The target is a DUF4348 domain-containing protein from Phaeodactylibacter, and the sequence shown may be just one domain of it. Its binding site combines hydrophobic side chains from strands, loops and helices with polar and charged loop residues.

Target sequence: MNRFLLLVLLAIGSISCGTDQSADTSTGKEGQARPYQEFAAFYDRFHQDSAFQMERILFPLPGLPREADSALIASGLYRWTPDTWTLQHPLNLESSNFKRELIPVSKDLIIEKLVQPEYNLQIERRFSRLEDGWYLIYYAGLNNIPRPR

Starting minibinder, 84 residues: ESVIRILIKLDDYLSERPSSGSSSKGRKRLLEELKQKLKNMMKNGEPSEEDIKQVLDMLEIMFQDDPDFRDYISEFRRVLKEAQ

Structure prediction before any mutation:
Amino acid sequence: MNRFLLLVLLAIGSISCGTDQSADTSTGKEGQARPYQEFAAFYDRFHQDSAFQMERILFPLPGLPREADSALIASGLYRWTPDTWTLQHPLNLESSNFKRELIPVSKDLIIEKLVQPEYNLQIERRFSRLEDGWYLIYYAGLNNIPRPR
Amino acid sequence: ESVIRILIKLDDYLSERPSSGSSSKGRKRLLEELKQKLKNMMKNGEPSEEDIKQVLDMLEIMFQDDPDFRDYISEFRRVLKEAQ
């Protein structure tokens, strides 16, 4: 089991979850907490079940290969296909210098970055909640951290 | 002794993989650091399991979308476990 994933879920749990059966819970709070709880279950299954992983990637998948040059990055045209996809498995970040950042842009969009700042490197994934659940919608392999403009 | 011979094979494998001409500067530096750490472990003669694990876990992150490397490191971990 990925202990780092569990720790991230606890950190995100600063969203005050009411006990179940609370009728006085505001609709806004309930709506925001449920997608994140669904994301955690999706995330675990995504990395443990290869068939599920392939079903929950929107191919052709936007992103970057590892070591993309500046022209390819600027183009925005790179796409992963089922033929170029390598199945993703749990990573052990505990023994590495990569730090996982989960950035909940909205209830339906979470950006994950694995960042190694000493060497100016990152890996990025983006996940989006659609009608029938969560999907991987972007994957950039190991590249330099983009400079802000 | 047996562990050292296995680490030499890993070092050879990493040296034989061509770096692309477009490799990022940070990636090249990190890979060179990992290679140097591997060489230091081989020179010292008794590498710790924790140091070996750290190198392998970093390589898996760096090469997670390279299927040839995925297969190689899986076999490498298996051989290492049998040597211990």

The binder meets this site mainly through helix 2, helix 3 and their neighboring loops. All structures and binding effects described here are computed, not measured.

## Positions 64 and 65

What does Q64I/D65W do in the binder's loop after helix 3?

It is expected to reduce affinity sharply, and no reliable complex emerges. Binder Asp65 normally forms a salt bridge with target Arg66, lies against Trp80 and hydrogen-bonds to Tyr139. Tryptophan cannot supply that charge, although the swap at 64 may share the blame.

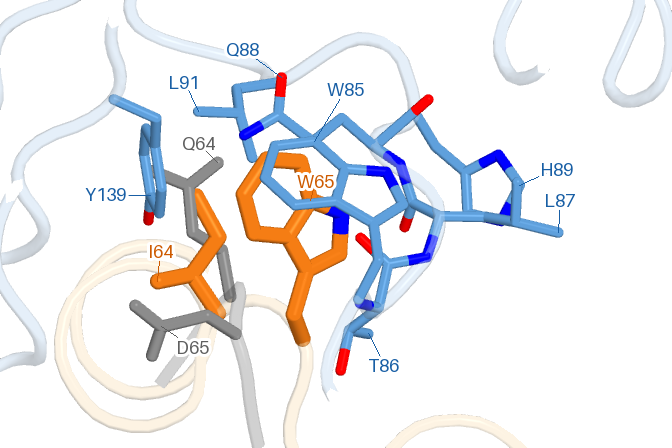
Q64I/D65W overlaid on the earlier pose near target Thr86, Leu91 and Tyr139, with old side chains gray, new ones orange and target residues blue. In every panel, a dashed line is a polar contact in that particular model; the text counts only contacts that most of the models share.

## Positions 53 and 62

How does helix 3 respond to K53Q/M62A?

The mutant is predicted to bind more weakly. Binder Met62 rests against target Leu142, which alanine hardly reaches, so lost hydrophobic packing is a likely cause. Binder Lys53 only grazes the target, and glutamine makes no lasting contact.

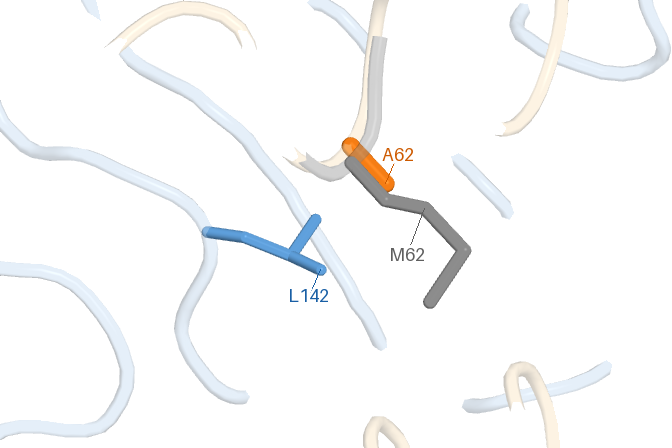
M62A beside target Leu142.

## Positions 65 and 67

What follows from D65Y/P67V, where the loop enters helix 4?

The calculation strongly disfavors it and cannot place the binder with confidence. Tyrosine removes the charge that pairs with target Arg66. Binder Pro67 only brushes target Thr86, but replacing its rigid ring could also disturb the preceding loop.

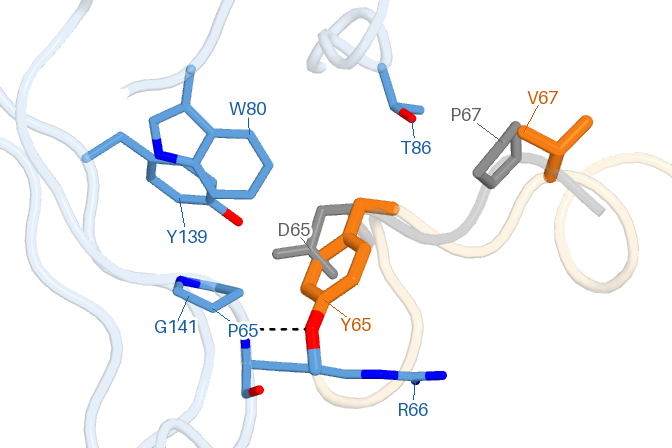
D65Y/P67V near target Arg66, Trp80, Thr86 and Tyr139.

## Positions 50 and 66

Does side-chain length matter in E50D/D66E, which preserves both charges?

The pair is expected to hurt binding. Binder position 50, in helix 3, has no steady target partner. In the loop, Glu66 keeps Asp66's salt bridge to target Arg66 but loses the accompanying packing, and binder Asp65 slips from target Trp80. The longer acid may fit less snugly.

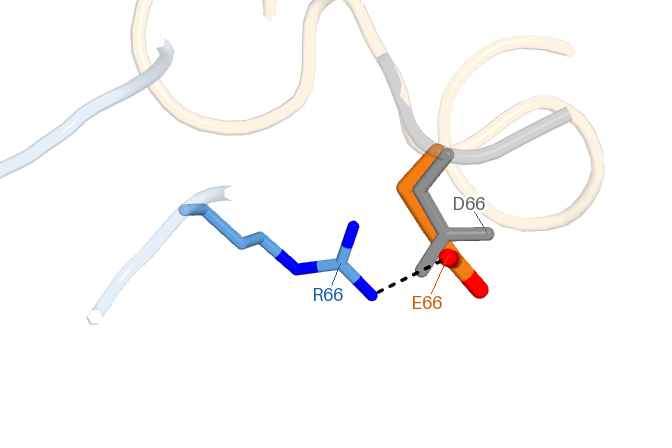
Binder swap D66E beside target Arg66.

## Positions 53 and 65

How does K53N/D65F compare with the starting design?

It is predicted to bind worse. Binder Phe65 leans against target Arg66 and retains the backbone hydrogen bond to Thr86, but forfeits the salt bridge and the bond to Tyr139. Asn53 has no steady contact. Aromatic packing seems a poor substitute for aspartate's polar interactions.

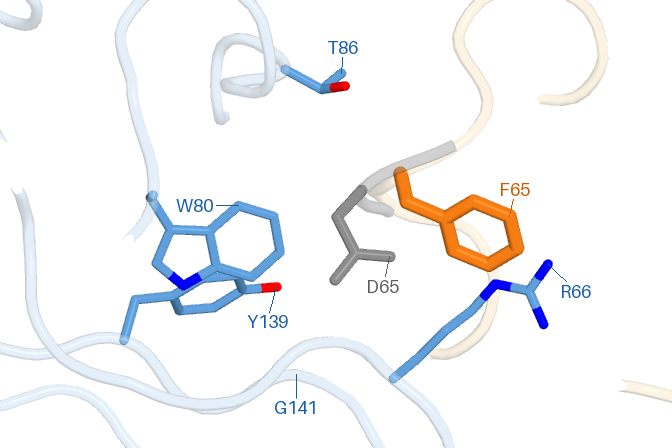
D65F among target Arg66, Trp80, Thr86 and Tyr139.

## Positions 26 and 66

What happens when G26I/D66F introduces two hydrophobic side chains?

Predicted affinity falls steeply, leaving no dependable pose. Binder Gly26, in helix 2, sits near target Tyr119 and Leu121, where isoleucine may lack room. Phenylalanine also removes an acid facing target Arg66. Either swap could be responsible.

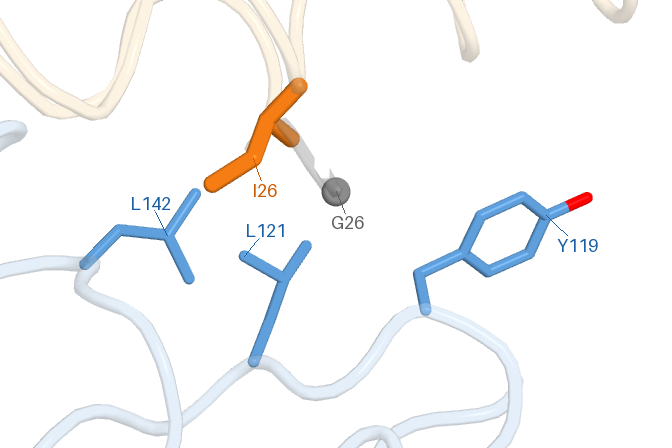
G26I overlaid on the earlier pose near target Tyr119, Leu121 and Leu142.

## Positions 27 and 60

What is the effect of R27T/E60D, in helices 2 and 3?

This mutant is predicted to bind much more tightly. Binder Thr27 still touches target Glu67, though it gives up arginine's salt bridge there and its packing against Leu142. Asp60, like glutamate, only skims target Leu91. Elsewhere, binder Phe63 gains contact with target Arg66, while binder Glu33 loses its hydrogen bond to target Tyr119.

These contacts do not explain so large a gain, and neither swap can be credited alone. Both carry forward in the best design so far.

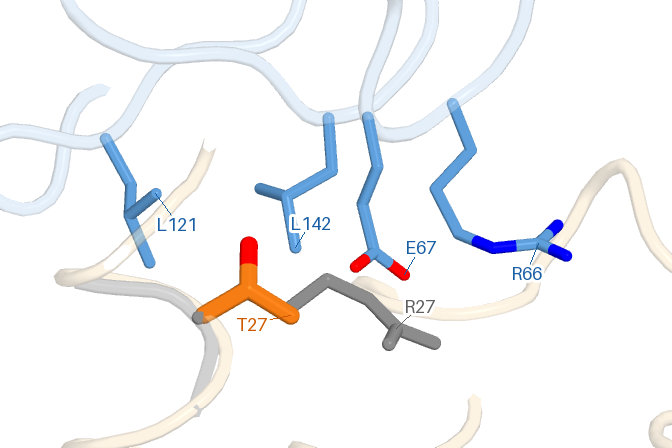
R27T near target Arg66, Glu67, Leu121 and Leu142.

## Positions 61 and 66

How does this new design take I61L/D66E?

The swaps are expected to hurt binding greatly. In helix 3, Leu61 keeps isoleucine's contact with target Phe98 but trades Leu91 and Leu93 for Leu114 and Ile123. Binder Glu66 remains paired with target Arg66, while neighboring Asp65 loses its salt bridge. Both swaps preserve chemical character, which points to shape as the problem.

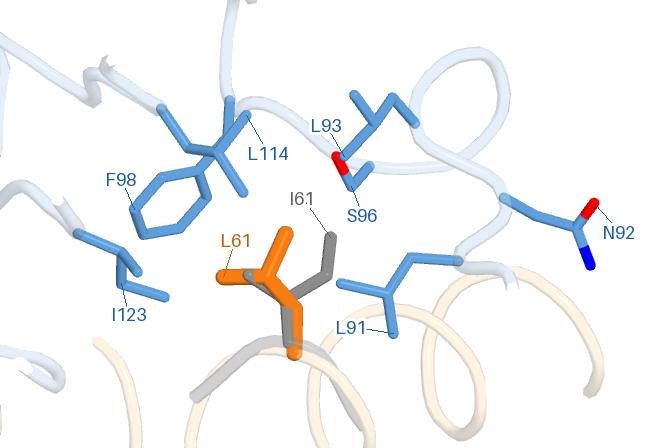
I61L among target Leu91, Leu93, Phe98, Leu114 and Ile123.

## Positions 58 and 61

What comes of reshaping helix 3's hydrophobic face with M58F/I61L?

Much weaker binding is predicted. Binder Phe58 touches target Ser96 and Phe98 but misses methionine's contact with Asn97, while Leu61 keeps isoleucine's partners. Binder Leu30 and Met62 both lose target Phe98, suggesting that the new shapes disrupt packing around that ring.

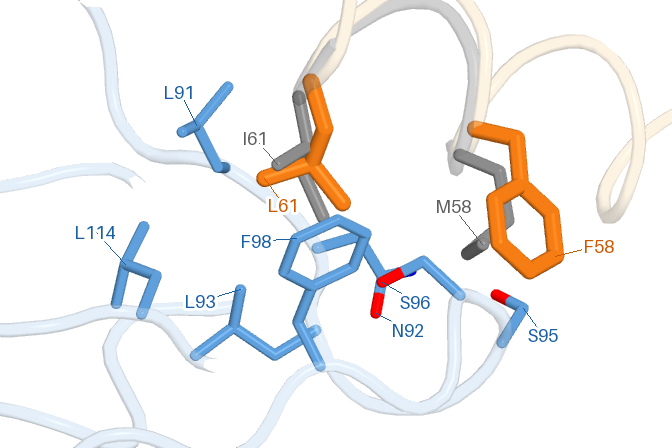
M58F/I61L near target Leu91, Leu93, Ser96 and Phe98.

## Positions 61 and 63

What if I61R/F63D puts charges into helix 3?

The mutant is heavily disfavored by the calculation, and its placement is uncertain. Binder Ile61 ordinarily nestles among target Leu91, Leu93 and Phe98, probably a costly setting for arginine's charge. Aspartate also removes the Phe63 ring that lies against target Arg66.

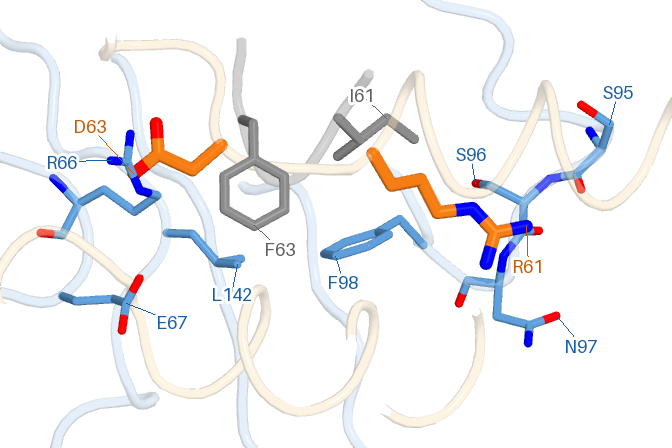
I61R/F63D overlaid on the earlier pose near target Arg66, Glu67, Ser96 and Phe98.

## Positions 30 and 64

How do the branched side chains of L30I/Q64T fare?

They are expected to reduce affinity substantially. Binder Leu30, in helix 2, spans target Phe98, Tyr119 and Leu121, whereas isoleucine retains only Tyr119. Branching closer to the backbone may spoil that reach. Thr64, like glutamine, makes only glancing contacts.

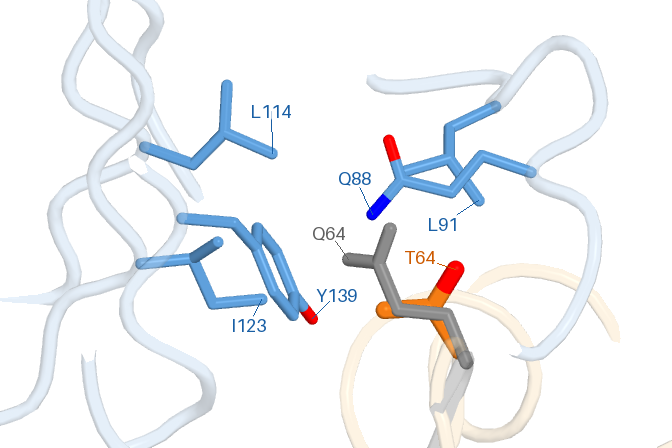
Q64T near target Gln88, Leu91, Ile123 and Tyr139.

## Positions 60 and 64

Where does D60E/Q64Y leave the design?

Predicted binding is about the same, so neither swap is kept. Unlike glutamine, binder Tyr64 settles against target Gln88, His89, Leu91 and Tyr139 and hydrogen-bonds to the His89 backbone. Position 60 still hardly meets the target. Binder Met62 loses target Phe98, which may offset the added contacts.

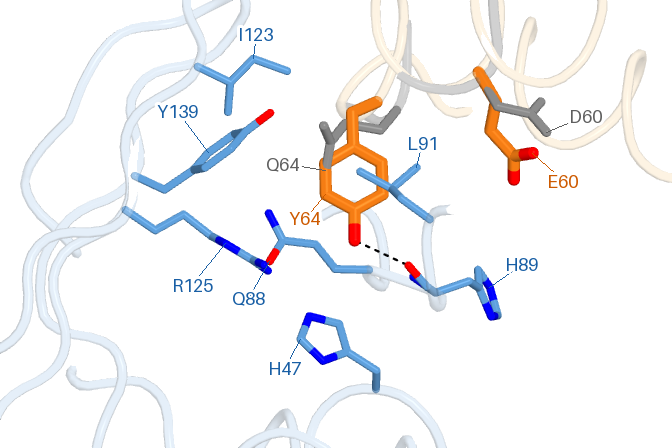
D60E/Q64Y near target Gln88, His89, Leu91 and Tyr139.

## Positions 64 and 70

What does Q64M/R70Q do in the loop and helix 4?

It is expected to enhance affinity, and both swaps join the best design so far. Binder Met64 fits against target Gln88, Leu91, Ile123 and Tyr139, which glutamine only brushes. A flexible, nonpolar chain plausibly suits this largely hydrophobic patch.

Binder Arg70 bonds to the backbone of target Leu87 and rests on His89, whereas Gln70 rests on Thr86 and hydrogen-bonds to His89. Binder Asp60 gains a bond to that histidine too. Either swap, or both, may supply the benefit.

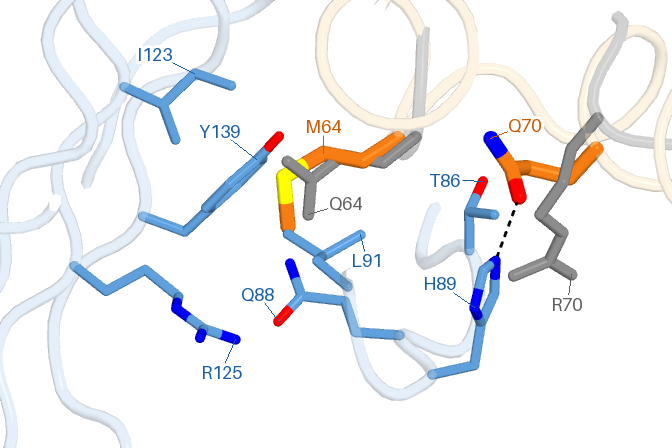
Q64M/R70Q among target Thr86, Gln88, His89, Leu91, Ile123 and Tyr139.

## Positions 66 and 67

How does D66S/P67G play out at the entrance to helix 4?

The calculation disfavors it. Binder Ser66 cannot keep aspartate's salt bridge to target Arg66. Gly67 adds a backbone hydrogen bond to target Thr86, apparently too little to offset the missing charge or a more flexible backbone.

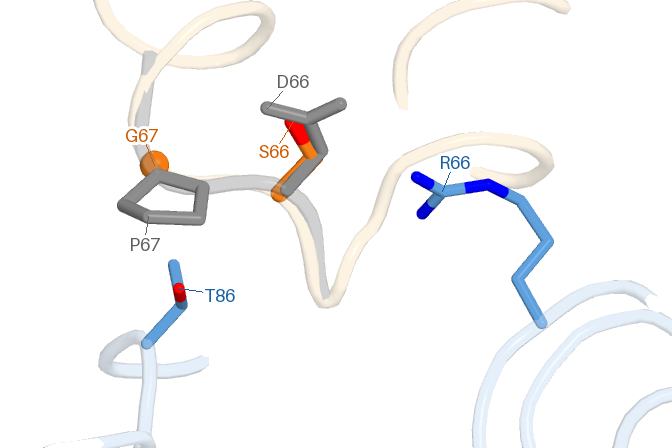
D66S/P67G beside target Arg66 and Thr86.

## Positions 23 and 47

What results from S23T/P47F, in two separate binder loops?

The mutant is predicted to bind worse, and its pose shifts. Binder Ser23 hydrogen-bonds to target Glu67, which threonine scarcely touches. Position 47 has no steady target contact in either form, so any effect there is probably indirect.

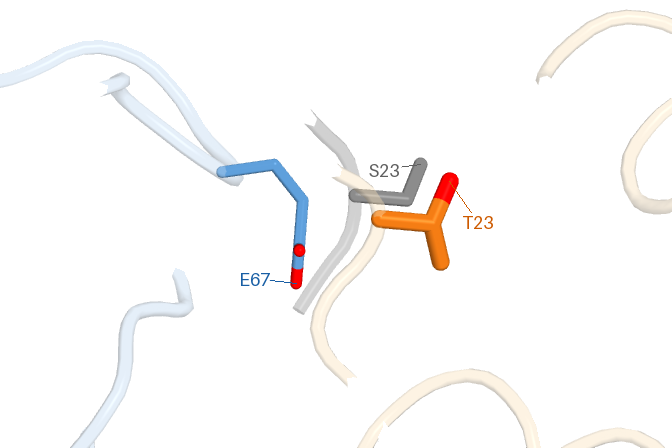
S23T beside target Glu67.

## Positions 5 and 61

Does R5E/I61V change anything?

Expected affinity is essentially unchanged, and the swaps are not adopted. Binder position 5, in helix 1, makes no lasting target contact. Val61 preserves isoleucine's packing against target Leu91 and Phe98, perhaps because both residues branch at the first side-chain carbon, unlike leucine.

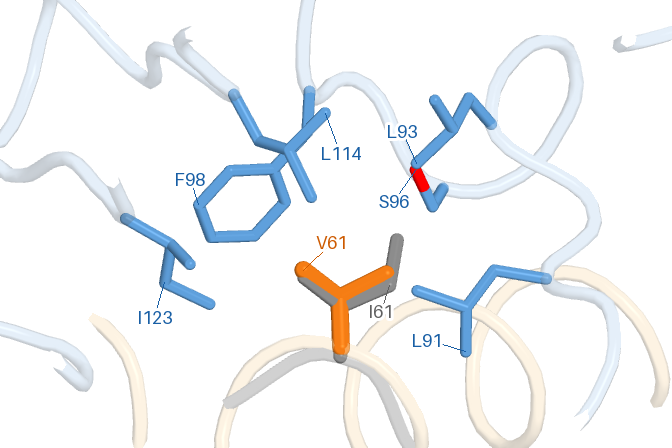
I61V among target Leu91, Leu93 and Phe98.

## Positions 22 and 26

What happens with S22K/G26N, around the start of helix 2?

Binding is predicted to be far worse, with no trustworthy pose. Lysine removes the Ser22 hydroxyl at a position that hydrogen-bonds to the backbone of target Glu67. Asparagine at binder position 26, like isoleucine, may crowd target Tyr119 and Leu121, though neither replacement is tested alone.

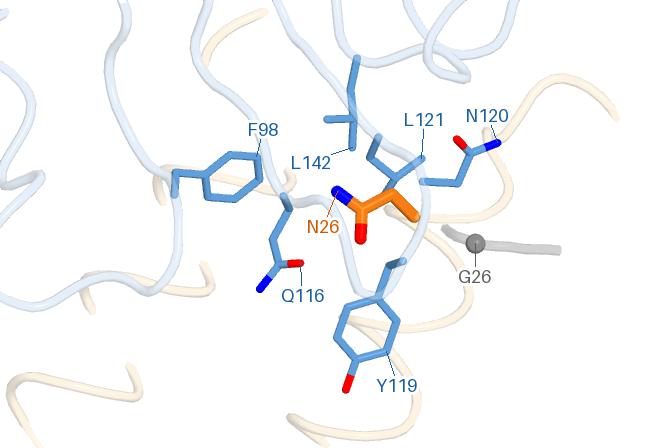
G26N overlaid on the earlier pose near target Tyr119, Leu121 and Leu142.

## Positions 30 and 61

How does the interface respond to the smaller side chains of L30S/I61A?

A large loss of affinity is expected. Binder Ser30 keeps target Tyr119 but loses Phe98 and Leu121, while Ala61 keeps target Phe98 but loses Leu91. Both probably leave hydrophobic surface poorly covered.

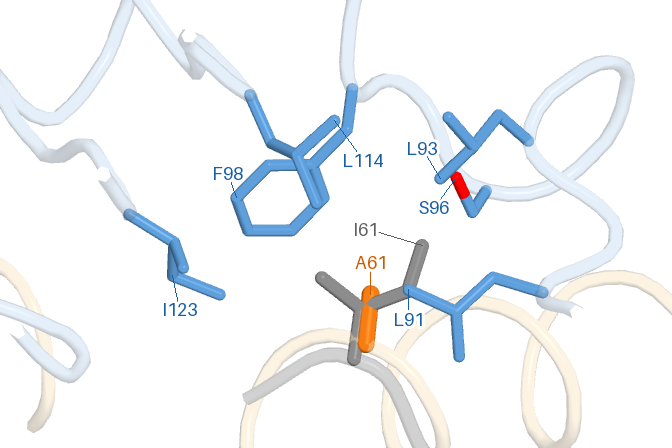
I61A among target Leu91, Leu93 and Phe98.

## What the target wants

The best design overall carries R27T/E60D/Q64M/R70Q. It has a confidently modelled interface and is predicted to bind much more tightly than the start.

Final sequence: ESVIRILIKLDDYLSERPSSGSSSKGTKRLLEELKQKLKNMMKNGEPSEEDIKQVLDMLDIMFMDDPDFQDYISEFRRVLKEAQ

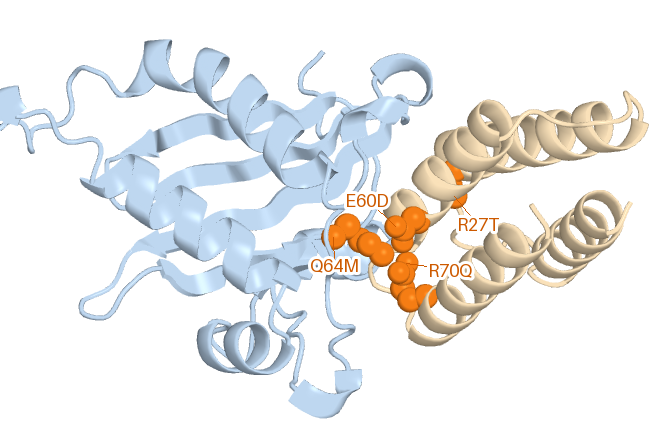
The final complex, with the target pale blue, the binder pale orange and side chains that differ from the start as orange spheres.

The predictions favor a closely fitted hydrophobic center. Binder Leu30, Met58, Met62 and isoleucine or valine at 61 surround target Phe98, while Met64 covers the patch around target Leu91, Ile123 and Tyr139.

Around that center, they favor aspartates at binder positions 65 and 66 facing target Arg66, serines at 22 and 23 beside target Glu67, and glycine at 26. Binder Thr27 is favored together with Asp60, and Gln70 together with Met64.

Since every mutant pairs two swaps, individual preferences remain inferences. The calculations argue against replacing either loop aspartate, enlarging position 26, shrinking the central hydrophobic residues to alanine or serine, or putting a charge at 61. Even exchanging leucine and isoleucine at 30 or 61 appears only in strongly disfavored mutants, so shape seems to matter alongside hydrophobicity.